Designing a minibinder against a bacterial co-chaperone DjlA N-terminal domain-containing protein

Target sequence: MFEYLRKIFSDITPSPENTAAGSSNINKNKKVEIAACALFIEMAKADGEFSDDERDFIISEMKNTFNLGEEYVNELITLAEERVKQSVSLYEFTGVINTTFTQEEKLELIESLWRLIYKDKKLSEYEDHLMKRIAGTMNVEHKQIINAKLWVKQQMGLG

Starting binder sequence: SNSYYISEEVYREFMRAMDSLDGVTEEEMPRVLRRELRRIVREYEGAKLQLRRVLRRMRRVLRMGPEDVTPEDREVIRRAMVVIEEVLAD

The predicted pose of the binder on its target:
């Protein structure tokens, strides 16, 4: 009778299959946390320097997404900055997301990335291109990316 | 903490809560759901985080058209959202 309600709970809660992939739970969590930070940093740097305001925003998003303490998130950002400097491809980060996140978790991340972009009130061509690359390599449909964009703009009063 | 092991237990408890709705009427659903979700939040760390994610998904679903989500499913979702908001406000 409540099939759609059940579907929603099933889709956003981590499944046993994701945990049974044979990785240590601690290592798997830290890897995906670093990968998420790296994607935020790549987006923040799309038009230039990674500002203090953007750093504070990423801290807030990571704390809320992963229920983490601020000091640990600062450590994750430091590690992610080093990974971004060393990386030759976004696939390093989106690959970890693909193997760890459900589709719903990917959509939550995409919404967070749109919030970061619209925090500064304008979408640049670099940010738009980078979002398409991130979402495309995370196997998220274009329609879903656009719906997430429109939702975030509406919530932030940007119409 | 938010380890995957703890999340698996929360997942199983949410699925058991959904199972407890078998045979429950739409009028009874809020009471049964509220009871089950309050128990899970009380007993399992991280359950509130997962409920916030459920709530965000429900808000997205309510923006979908009738081809994607029926009016009947929308009303069930709206009523469940009220329950989840109450549980999160505790």
């Amino acid at each position: 009778m409540f099939e759609y309600l059940r579907k929603i709970f099933s889709d956003i809660t981590p499944s046993p299959e994701n945990t049974a992939a044979g990785s240590s739970n601690i290592n798997k969590n830290k890897k995906v946390e670093i990968a998420a930070c790296a994607l935020f940093i790549e987006m923040a740097k799309a038009d230039g320097e990674f500002s203090d305001d953007e750093r504070d925003f990423i801290i807030s998003e990571m704390k809320n997404t992963f229920n983490l303490g601020e000091e640990y998130v600062n450590e994750l950002i430091t590690l992610a900055e080093e990974r971004v400097k060393q990386s030759v491809s976004l696939y390093e980060f989106t690959g970890v997301i693909n193997t760890t996140f459900t589709q719903e978790e990917k959509l939550e991340l995409i919404e967070s990335l749109w919030r970061l972009i619209y925090k500064d009130k304008k979408l640049s061509e670099y940010e738009d291109h980078l979002m398409k690359r991130i979402a495309g390599t995370m196997n998220v449909e274009h329609k879903q990316i656009i719906n997430a964009k429109l939702w975030v703009k509406q919530q932030m009063g940007l119409g | 903490s938010n380890s995957y092991y703890i999340s698996e237990e929360v997942y199983r408890e949410f699925m058991r809560a959904m199972d407890s709705l078998d045979g429950v009427t739409e009028e009874e659903m809020p009471r049964v759901l509220r009871r089950e979700l309050r128990r899970i939040v009380r007993e399992y760390e991280g359950a509130k985080l997962q409920l916030r994610r459920v709530l965000r998904r429900m808000r997205r679903v309510l923006r979908m058209g009738p081809e994607d989500v029926t009016p009947e499913d929308r009303e069930v979702i709206r009523r469940a959202m009220v329950v989840i908001e109450e549980v999160l406000a505790d």

All structures and effects on binding described here are computed, and none has been measured.

1. What happens when the binder takes asparagine in place of Glu8 in helix 1, arginine in place of Leu51 in helix 3 and isoleucine in place of Val69 in a loop? Result: The combination is expected to hurt binding. In the starting design, these positions rest against the target's Pro16, Phe9 and Tyr4, respectively. The variant cannot be placed reliably on the target, so its contacts are unknown. A charge beside the target's nonpolar Phe9 is a plausible cost, but no mutation is tested alone. The starting design remains the reference, the best design so far, on which each step builds.

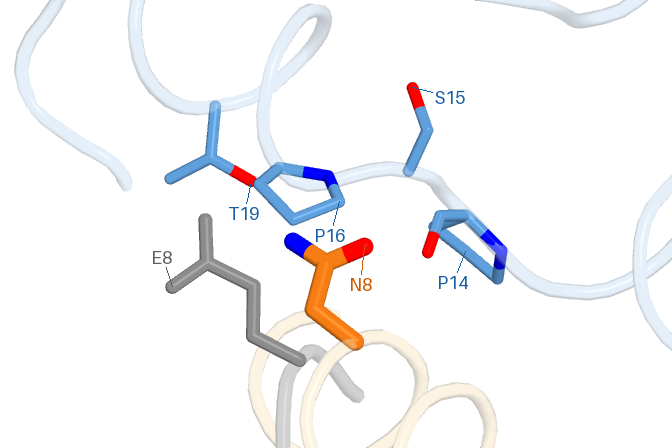
Asparagine (orange) in place of binder Glu8 (gray), with the variant overlaid on the earlier pose and target Pro14, Ser15, Pro16 and Thr19 in blue. Each close-up shows one of several predicted models, with close polar atoms joined by dashes; the text goes by what most predictions agree on, which may be fewer bonds.

2. How does tyrosine in place of Gln50, in the binder's helix 3, fare? Result: It is predicted to stabilize the complex. Glutamine only grazes the target's Ile12 and Thr13, whereas tyrosine lies against target Phe9 and Ile12 and hydrogen-bonds to the Phe9 backbone. A ring tipped with a hydroxyl seems well suited to a site offering both nonpolar side chains and an accessible backbone. The binder's Tyr5 and Ile6 also engage target Ser15, the latter through backbone hydrogen bonding. This variant becomes the reference.

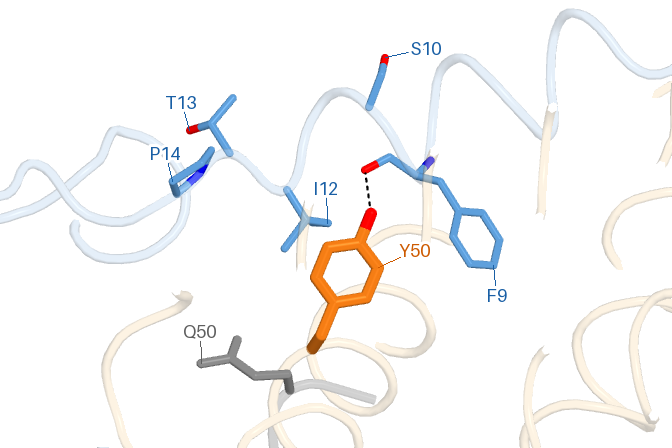
Tyrosine in place of binder Gln50, with target Phe9, Ile12 and Thr13.

3. What about leucine in place of Arg56, further along the same helix? Result: This mutation is expected to help greatly, and it is carried forward. The arginine forms a salt bridge with target Glu111 but also sits near the positive charge of target Arg115. Leucine instead nestles against the target's Glu105 and Glu108, while binder Arg53, Arg57 and Arg60 gain contact with target Thr102, Glu104 and Leu107, respectively. Relief of repulsion and a closer fit probably outweigh the losses, which include Arg60's salt bridge to target Glu104. Even glutamates have nonpolar stems that a leucine can lean on.

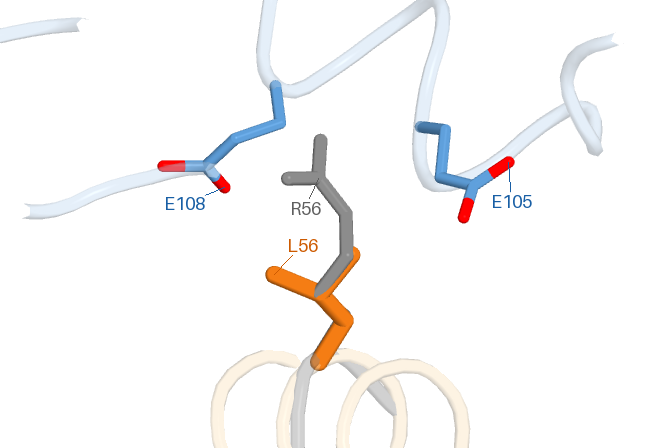
Leucine in place of binder Arg56, with target Glu105 and Glu108 and the old binder overlaid on the new pose.

4. What does alanine in place of Val69 do in the binder's loop? Result: The mutation is predicted to destabilize the complex, so the reference keeps valine. Both side chains touch the target's Tyr4, and the contacts alone do not explain the difference. The smaller alanine may cover less of that aromatic ring or give the loop less support.

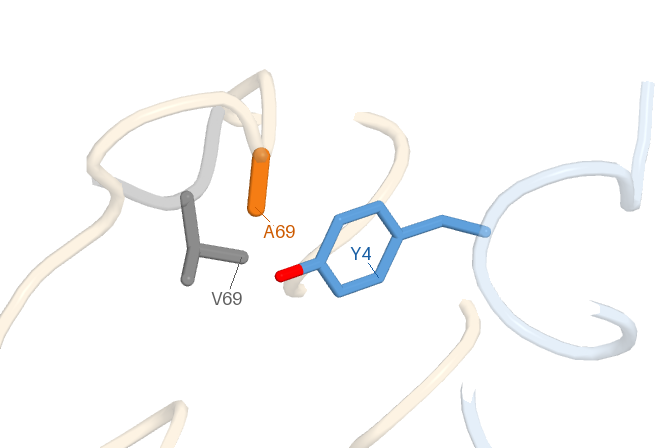
Alanine in place of binder Val69, with target Tyr4.

5. How does the complex respond to leucine in place of Glu26, in the binder's helix 2? Result: Predicted binding is essentially unchanged, and the reference stands. Glutamate rests against the target's Phe2, which leucine only brushes. A hydrophobic side chain near an aromatic ring apparently offers little unless it actually settles against it.

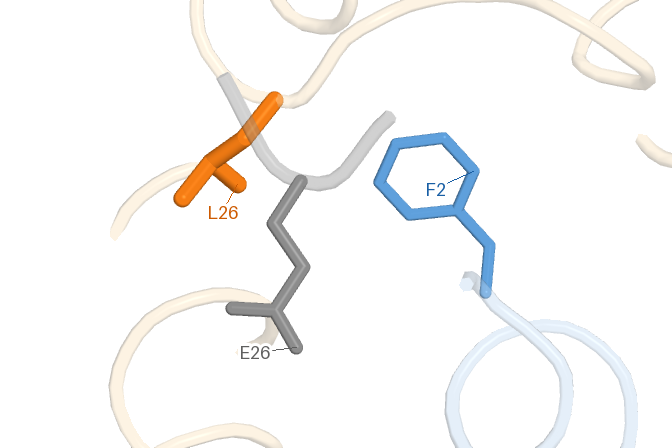
Leucine in place of binder Glu26, with target Phe2.

6. And valine in place of Leu88, in the binder's helix 4? Result: This is expected neither to help nor to hurt appreciably. Leucine makes only glancing contact with target Asn67, and valine has no lasting contact with the target, so there seems little to lose. Binder Val54 also parts from target Ile12 without evident cost. Leu88 stays in the reference.

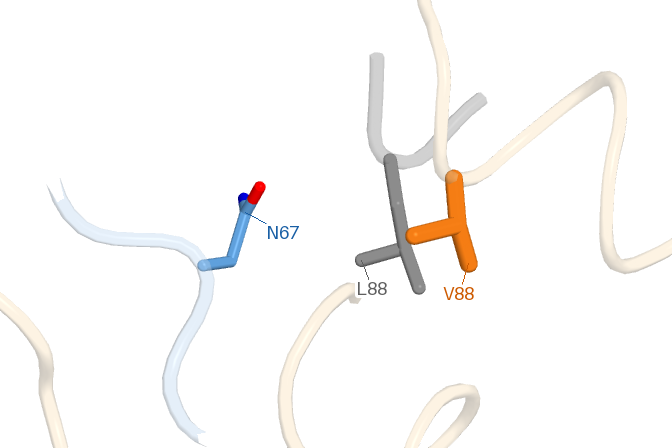
Valine in place of binder Leu88, with target Asn67.

7. What follows from leucine in place of Glu26 in the binder's helix 2, together with asparagine in place of Arg52 and alanine in place of Val54 in helix 3? Result: Together they are predicted to stabilize the complex, and all three enter the reference. Arg52 only skims the target's Phe66 and Asn67, whereas the shorter, neutral Asn52 hydrogen-bonds to the backbone of target Thr65. Ala54 keeps valine's contact with target Phe9 but gives up Ile12, and Leu26 hardly reaches target Met1 and Phe2. Elsewhere, binder Met58 meets target Phe9, binder Arg59 bonds to the backbone of target Asn64, and binder Leu88 settles against target Asn67. Since Leu26 alone is neutral in step 5, the helix 3 mutations are the likelier source, though their shares cannot be separated.

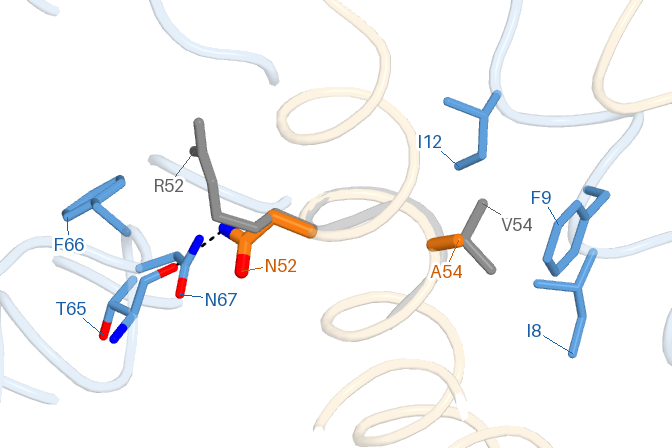
Alanine in place of binder Val54 and asparagine in place of Arg52, with target Phe9, Ile12, Thr65, Phe66 and Asn67.

8. What is the effect of glutamine in place of Arg63, in the binder's helix 3? Result: It is expected to hurt badly and is set aside. Arginine pairs with the charge of target Glu111 and lies against target Trp151. Glutamine keeps neither interaction and only brushes target Asn147, and binder Asn52 loses its bond to the target backbone. The site appears to reward arginine's combination of reach, positive charge and a surface that can rest on an aromatic ring.

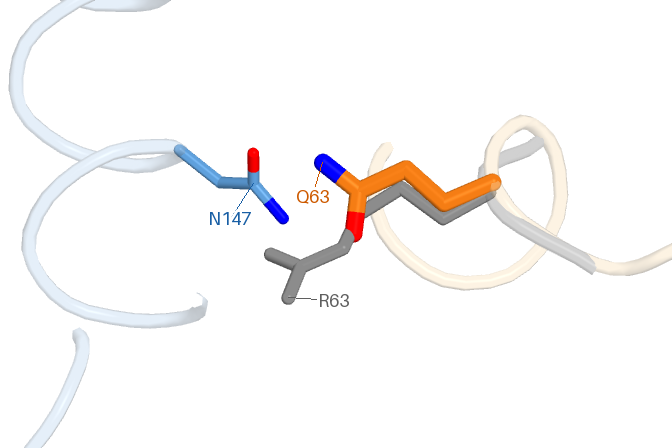
Glutamine in place of binder Arg63, with target Asn147 and the old binder superimposed on the new pose.

9. Suppose the binder carries arginine in place of Tyr50: what then? Result: A large destabilization of the complex is predicted. Tyrosine's hold on target Phe9 and Ile12 disappears, backbone hydrogen bond included, and arginine lies against target Thr13 and Pro14 instead. The binder shifts, and its Tyr4 loses interactions with the target's Val32, Glu33 and Thr100. As the comparison with glutamine in step 2 suggests, a flexible polar chain seems a poor substitute for the ring. The reference retains Tyr50.

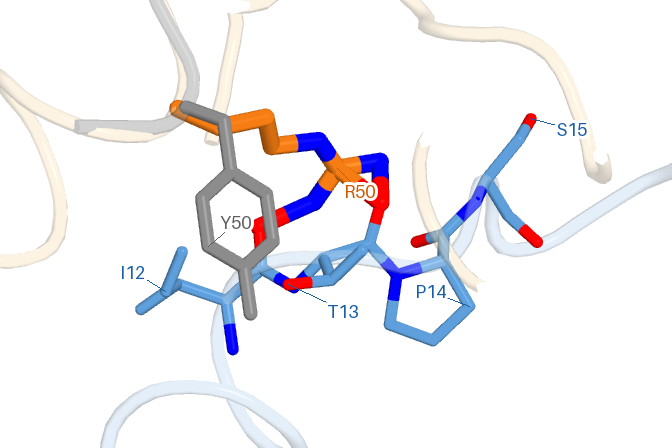
Arginine in place of binder Tyr50, with target Ile12 through Ser15 and the old binder overlaid on the new pose.

10. How does the binder do with histidine in place of Tyr4 in its opening loop, phenylalanine in place of Met15 in helix 1 and tryptophan in place of Arg60 in helix 3? Result: The set is expected to hurt severely, leaving the reference as it is. Binder Tyr4 sits among target Val32, Glu33, Thr100 and Phe101 and hydrogen-bonds to Glu33; in the variant's shifted pose, histidine meets target Tyr72 instead. Phe15 keeps methionine's contacts with target Phe9 and Ser10 and adds Thr13. Trp60 finds no stable partner, forfeiting arginine's contact with target Leu107 and its salt bridges to Glu108 and Glu111. The losses at binder positions 4 and 60 are both plausible causes, but this step cannot apportion the blame.

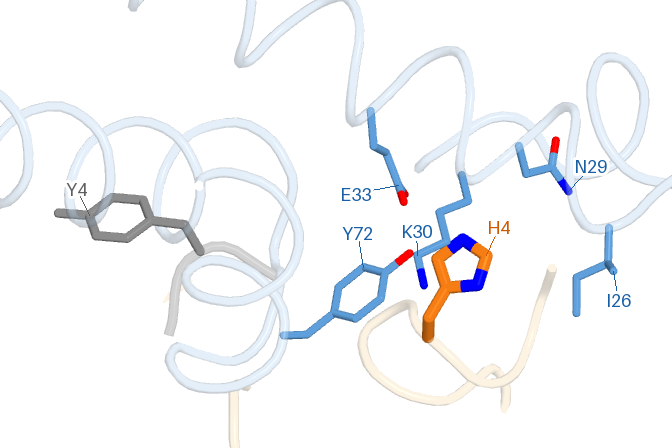
Histidine in place of binder Tyr4, with target Asn29, Glu33 and Tyr72 and the old binder superimposed on the new pose.

11. What comes of glutamate in place of Leu88, in the binder's helix 4? Result: It is predicted to destabilize the complex strongly and is not kept. In the present reference, leucine rests on target Asn67, while glutamate makes no persistent target contact. Binder Arg60 also loses target Leu107 and its salt bridge to Glu111. Valine is tolerated in step 6, albeit in an earlier reference, so the trouble may lie in bringing a negative charge to a nonpolar position. The local contacts do not explain the effect on Arg60.

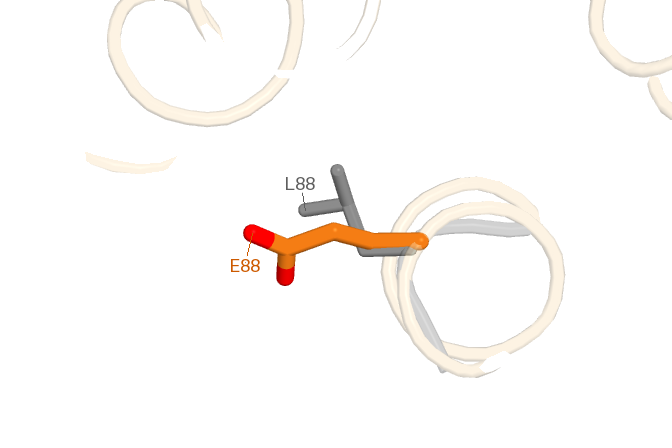
Glutamate in place of binder Leu88, with the old binder overlaid on the new pose and no target residue near enough to show.

12. How does lysine in place of Arg60, in the binder's helix 3, compare? Result: Although the charge is preserved, the mutation is expected to hurt greatly. Arginine spans target Glu108 and Glu111 with salt bridges and touches Leu107, whereas lysine engages only Glu108. Binder Asn52 and Arg59 also lose their bonds to the target backbone. Arginine's broad guanidinium group can probably link neighbouring carboxylates in a way that neither lysine's compact amine nor the tryptophan of step 10 can. Arg60 stays.

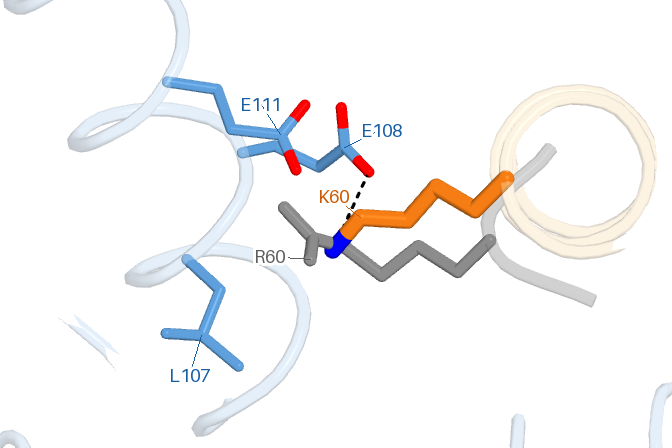
Lysine in place of binder Arg60, with target Leu107, Glu108 and Glu111.

13. What happens with asparagine in place of Met58, also in helix 3? Result: The complex is predicted to be much less stable, so the reference keeps methionine. Met58 touches both Ile8 and Phe9 of the target, while asparagine reaches only Ile8. A short polar amide is probably a poor match for this hydrophobic face, where it would shed water with little hydrogen bonding in return.

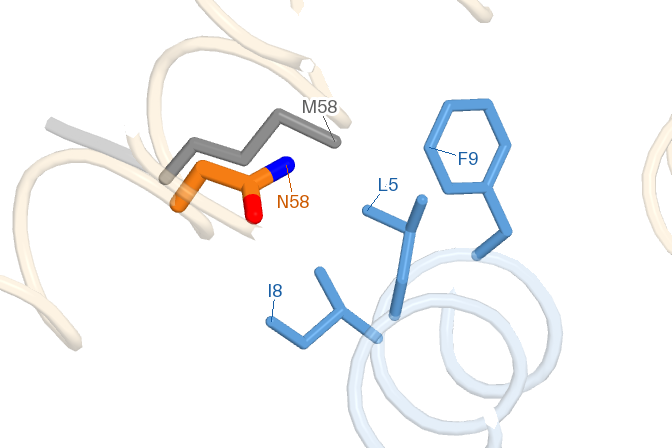
Asparagine in place of binder Met58, with target Leu5, Ile8 and Phe9.

14. What if the binder's helix 3 takes serine in place of Tyr50, arginine in place of Asn52 and arginine in place of Leu56? Result: These mutations are expected to hurt a great deal, and none is retained. Serine only grazes target Ile12, losing tyrosine's interactions with Phe9. Arg52 gives up the bond to target Thr65 and finds no steady replacement, while Arg56 exchanges leucine's packing against target Glu108 for a salt bridge. The binder also shifts on the target. The outcome agrees with steps 2, 3 and 7, though the cost of each mutation is unresolved.

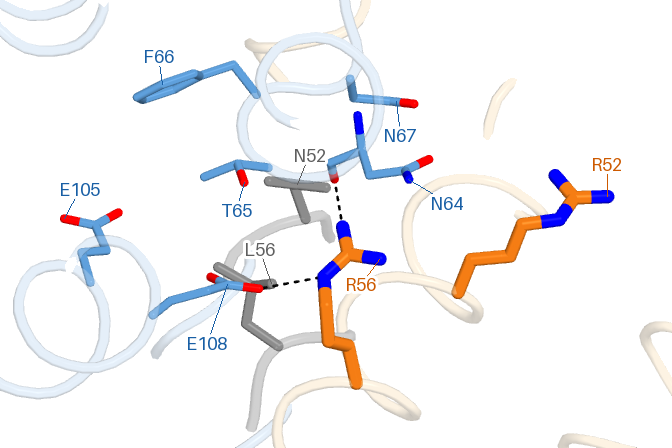
Arginine in place of both binder Leu56 and Asn52, with target Asn64 through Asn67, Glu105 and Glu108.

15. What does valine in place of the binder's Leu56 bring? Result: The prediction is a sharp destabilization of the complex, and the reference is unchanged. Leucine lies against target Glu108, whereas valine contacts Glu104, and binder Asn52 and Arg59 lose their bonds to the backbone of target Thr65 and Asn64. Being nonpolar is evidently not enough. Valine is shorter, branches nearer the backbone and is less favorable in helices, any of which could alter how helix 3 sits.

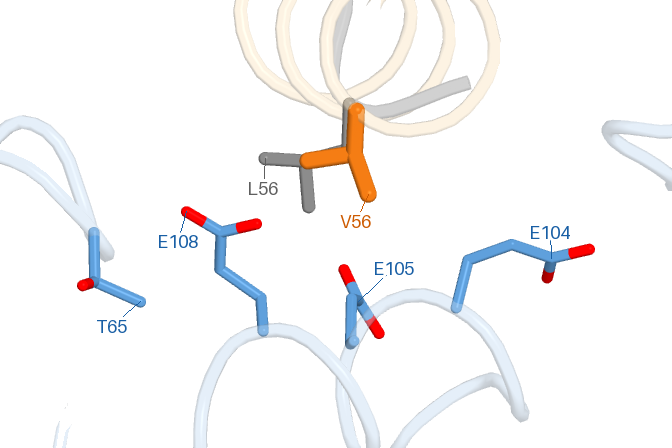
Valine in place of binder Leu56, with target Thr65, Glu104, Glu105 and Glu108.

16. How about histidine in place of Val69, in the binder's loop? Result: This is expected to hurt, so valine remains. Histidine makes fuller contact with the target's Tyr4, which valine now only skims, and the binder's own Tyr4 gains a hydrogen bond from its backbone to target Asn29. These added contacts do not account for the outcome. With alanine also disfavored, valine may simply suit the shape of the loop.

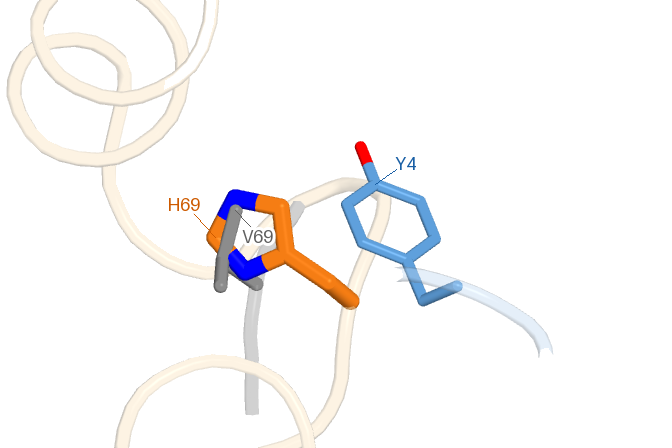
Histidine in place of binder Val69, with target Tyr4.

17. Where does the binder stand with tyrosine in place of Ser3 in the opening loop, methionine in place of Leu21 in helix 1 and lysine in place of Arg59 in helix 3? Result: The trio is predicted to destabilize the complex and is not adopted. Tyr3 keeps the backbone bond to target Asn29 but replaces serine's side-chain hydrogen bond with packing. Met21 touches target Phe2, as leucine does. Lys59 scarcely reaches target Asn64, whose backbone and side chain both bond to arginine. The lost hydrogen bonds are a reasonable explanation, although no mutation is isolated.

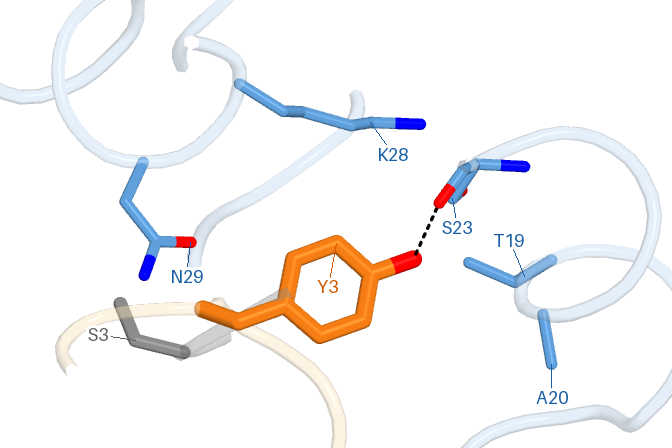
Tyrosine in place of binder Ser3, with target Thr19, Ala20, Ser23, Lys28 and Asn29.

18. What is the effect of asparagine in place of the binder's Leu56? Result: It is expected to hurt substantially, and leucine stays. Asparagine makes only faint contact with target Glu108. Binder Asn52 loses its bond to target Thr65, and binder Arg53 leaves target Thr102, although Arg60 gains a salt bridge to target Glu104. Taken with arginine and valine, this suggests that position 56 needs both leucine's nonpolar character and its reach.

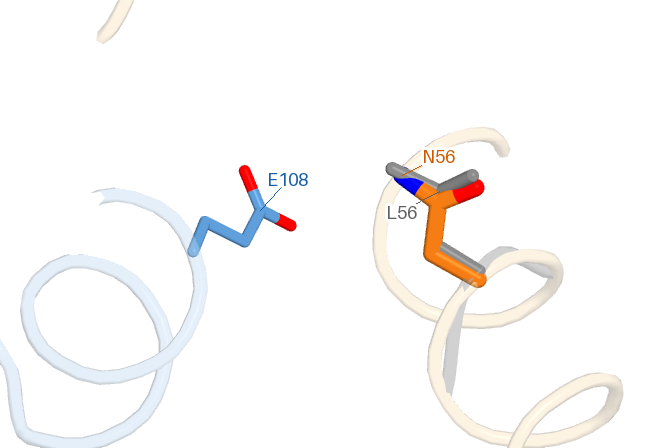
Asparagine in place of binder Leu56, with target Glu108 and the old binder overlaid on the new pose.

The best design overall is the reference from step 7, which is predicted to bind far better than the start. It carries leucine in place of Glu26, tyrosine in place of Gln50, asparagine in place of Arg52, alanine in place of Val54 and leucine in place of Arg56.

Final binder sequence: SNSYYISEEVYREFMRAMDSLDGVTLEEMPRVLRRELRRIVREYEGAKLYLNRALLRMRRVLRMGPEDVTPEDREVIRRAMVVIEEVLAD

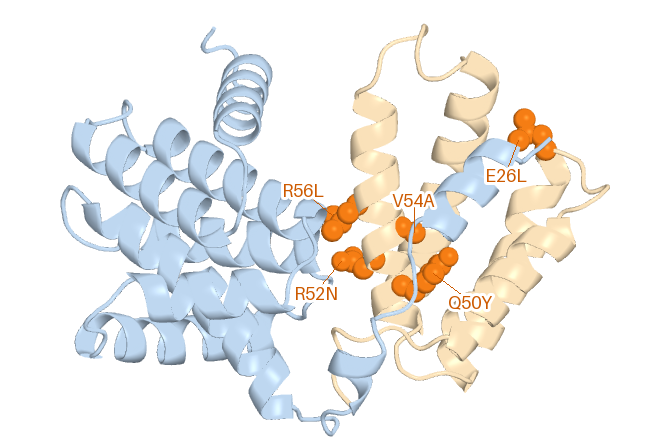
The whole final complex, with the target in pale blue, the binder in pale orange and the side chains that differ from the start as orange spheres.

So what does this target want from a binder? The predictions favor nonpolar cover for the target's Phe2, Leu5, Ile8, Phe9 and Ile12. Phe9 is the hub, surrounded by binder Phe14, Met15, Met18, Tyr50, Leu51, Ala54, Met58 and Ile84. Single mutations support a ring that can hydrogen-bond at position 50 and a long hydrophobic side chain at 58.

Along the target's acidic helix, from Glu104 to Glu111, the predictions favor arginine at binder positions 60 and 63 but leucine at 56. Binder Arg53 and Arg57 add modelled salt bridges there. Elsewhere, binder Ser3, Tyr4, Asn52 and Arg59 supply hydrogen bonds that look worth keeping, though these positions are mutated only in combination.

The predictions argue against lysine at binder position 60, glutamine at 63, arginine at 50, asparagine at 58, glutamate at 88, alanine or histidine at 69, and arginine, valine or asparagine at 56. Throughout, they favor side chains whose shape and reach fit the site as well as their charge or polarity does.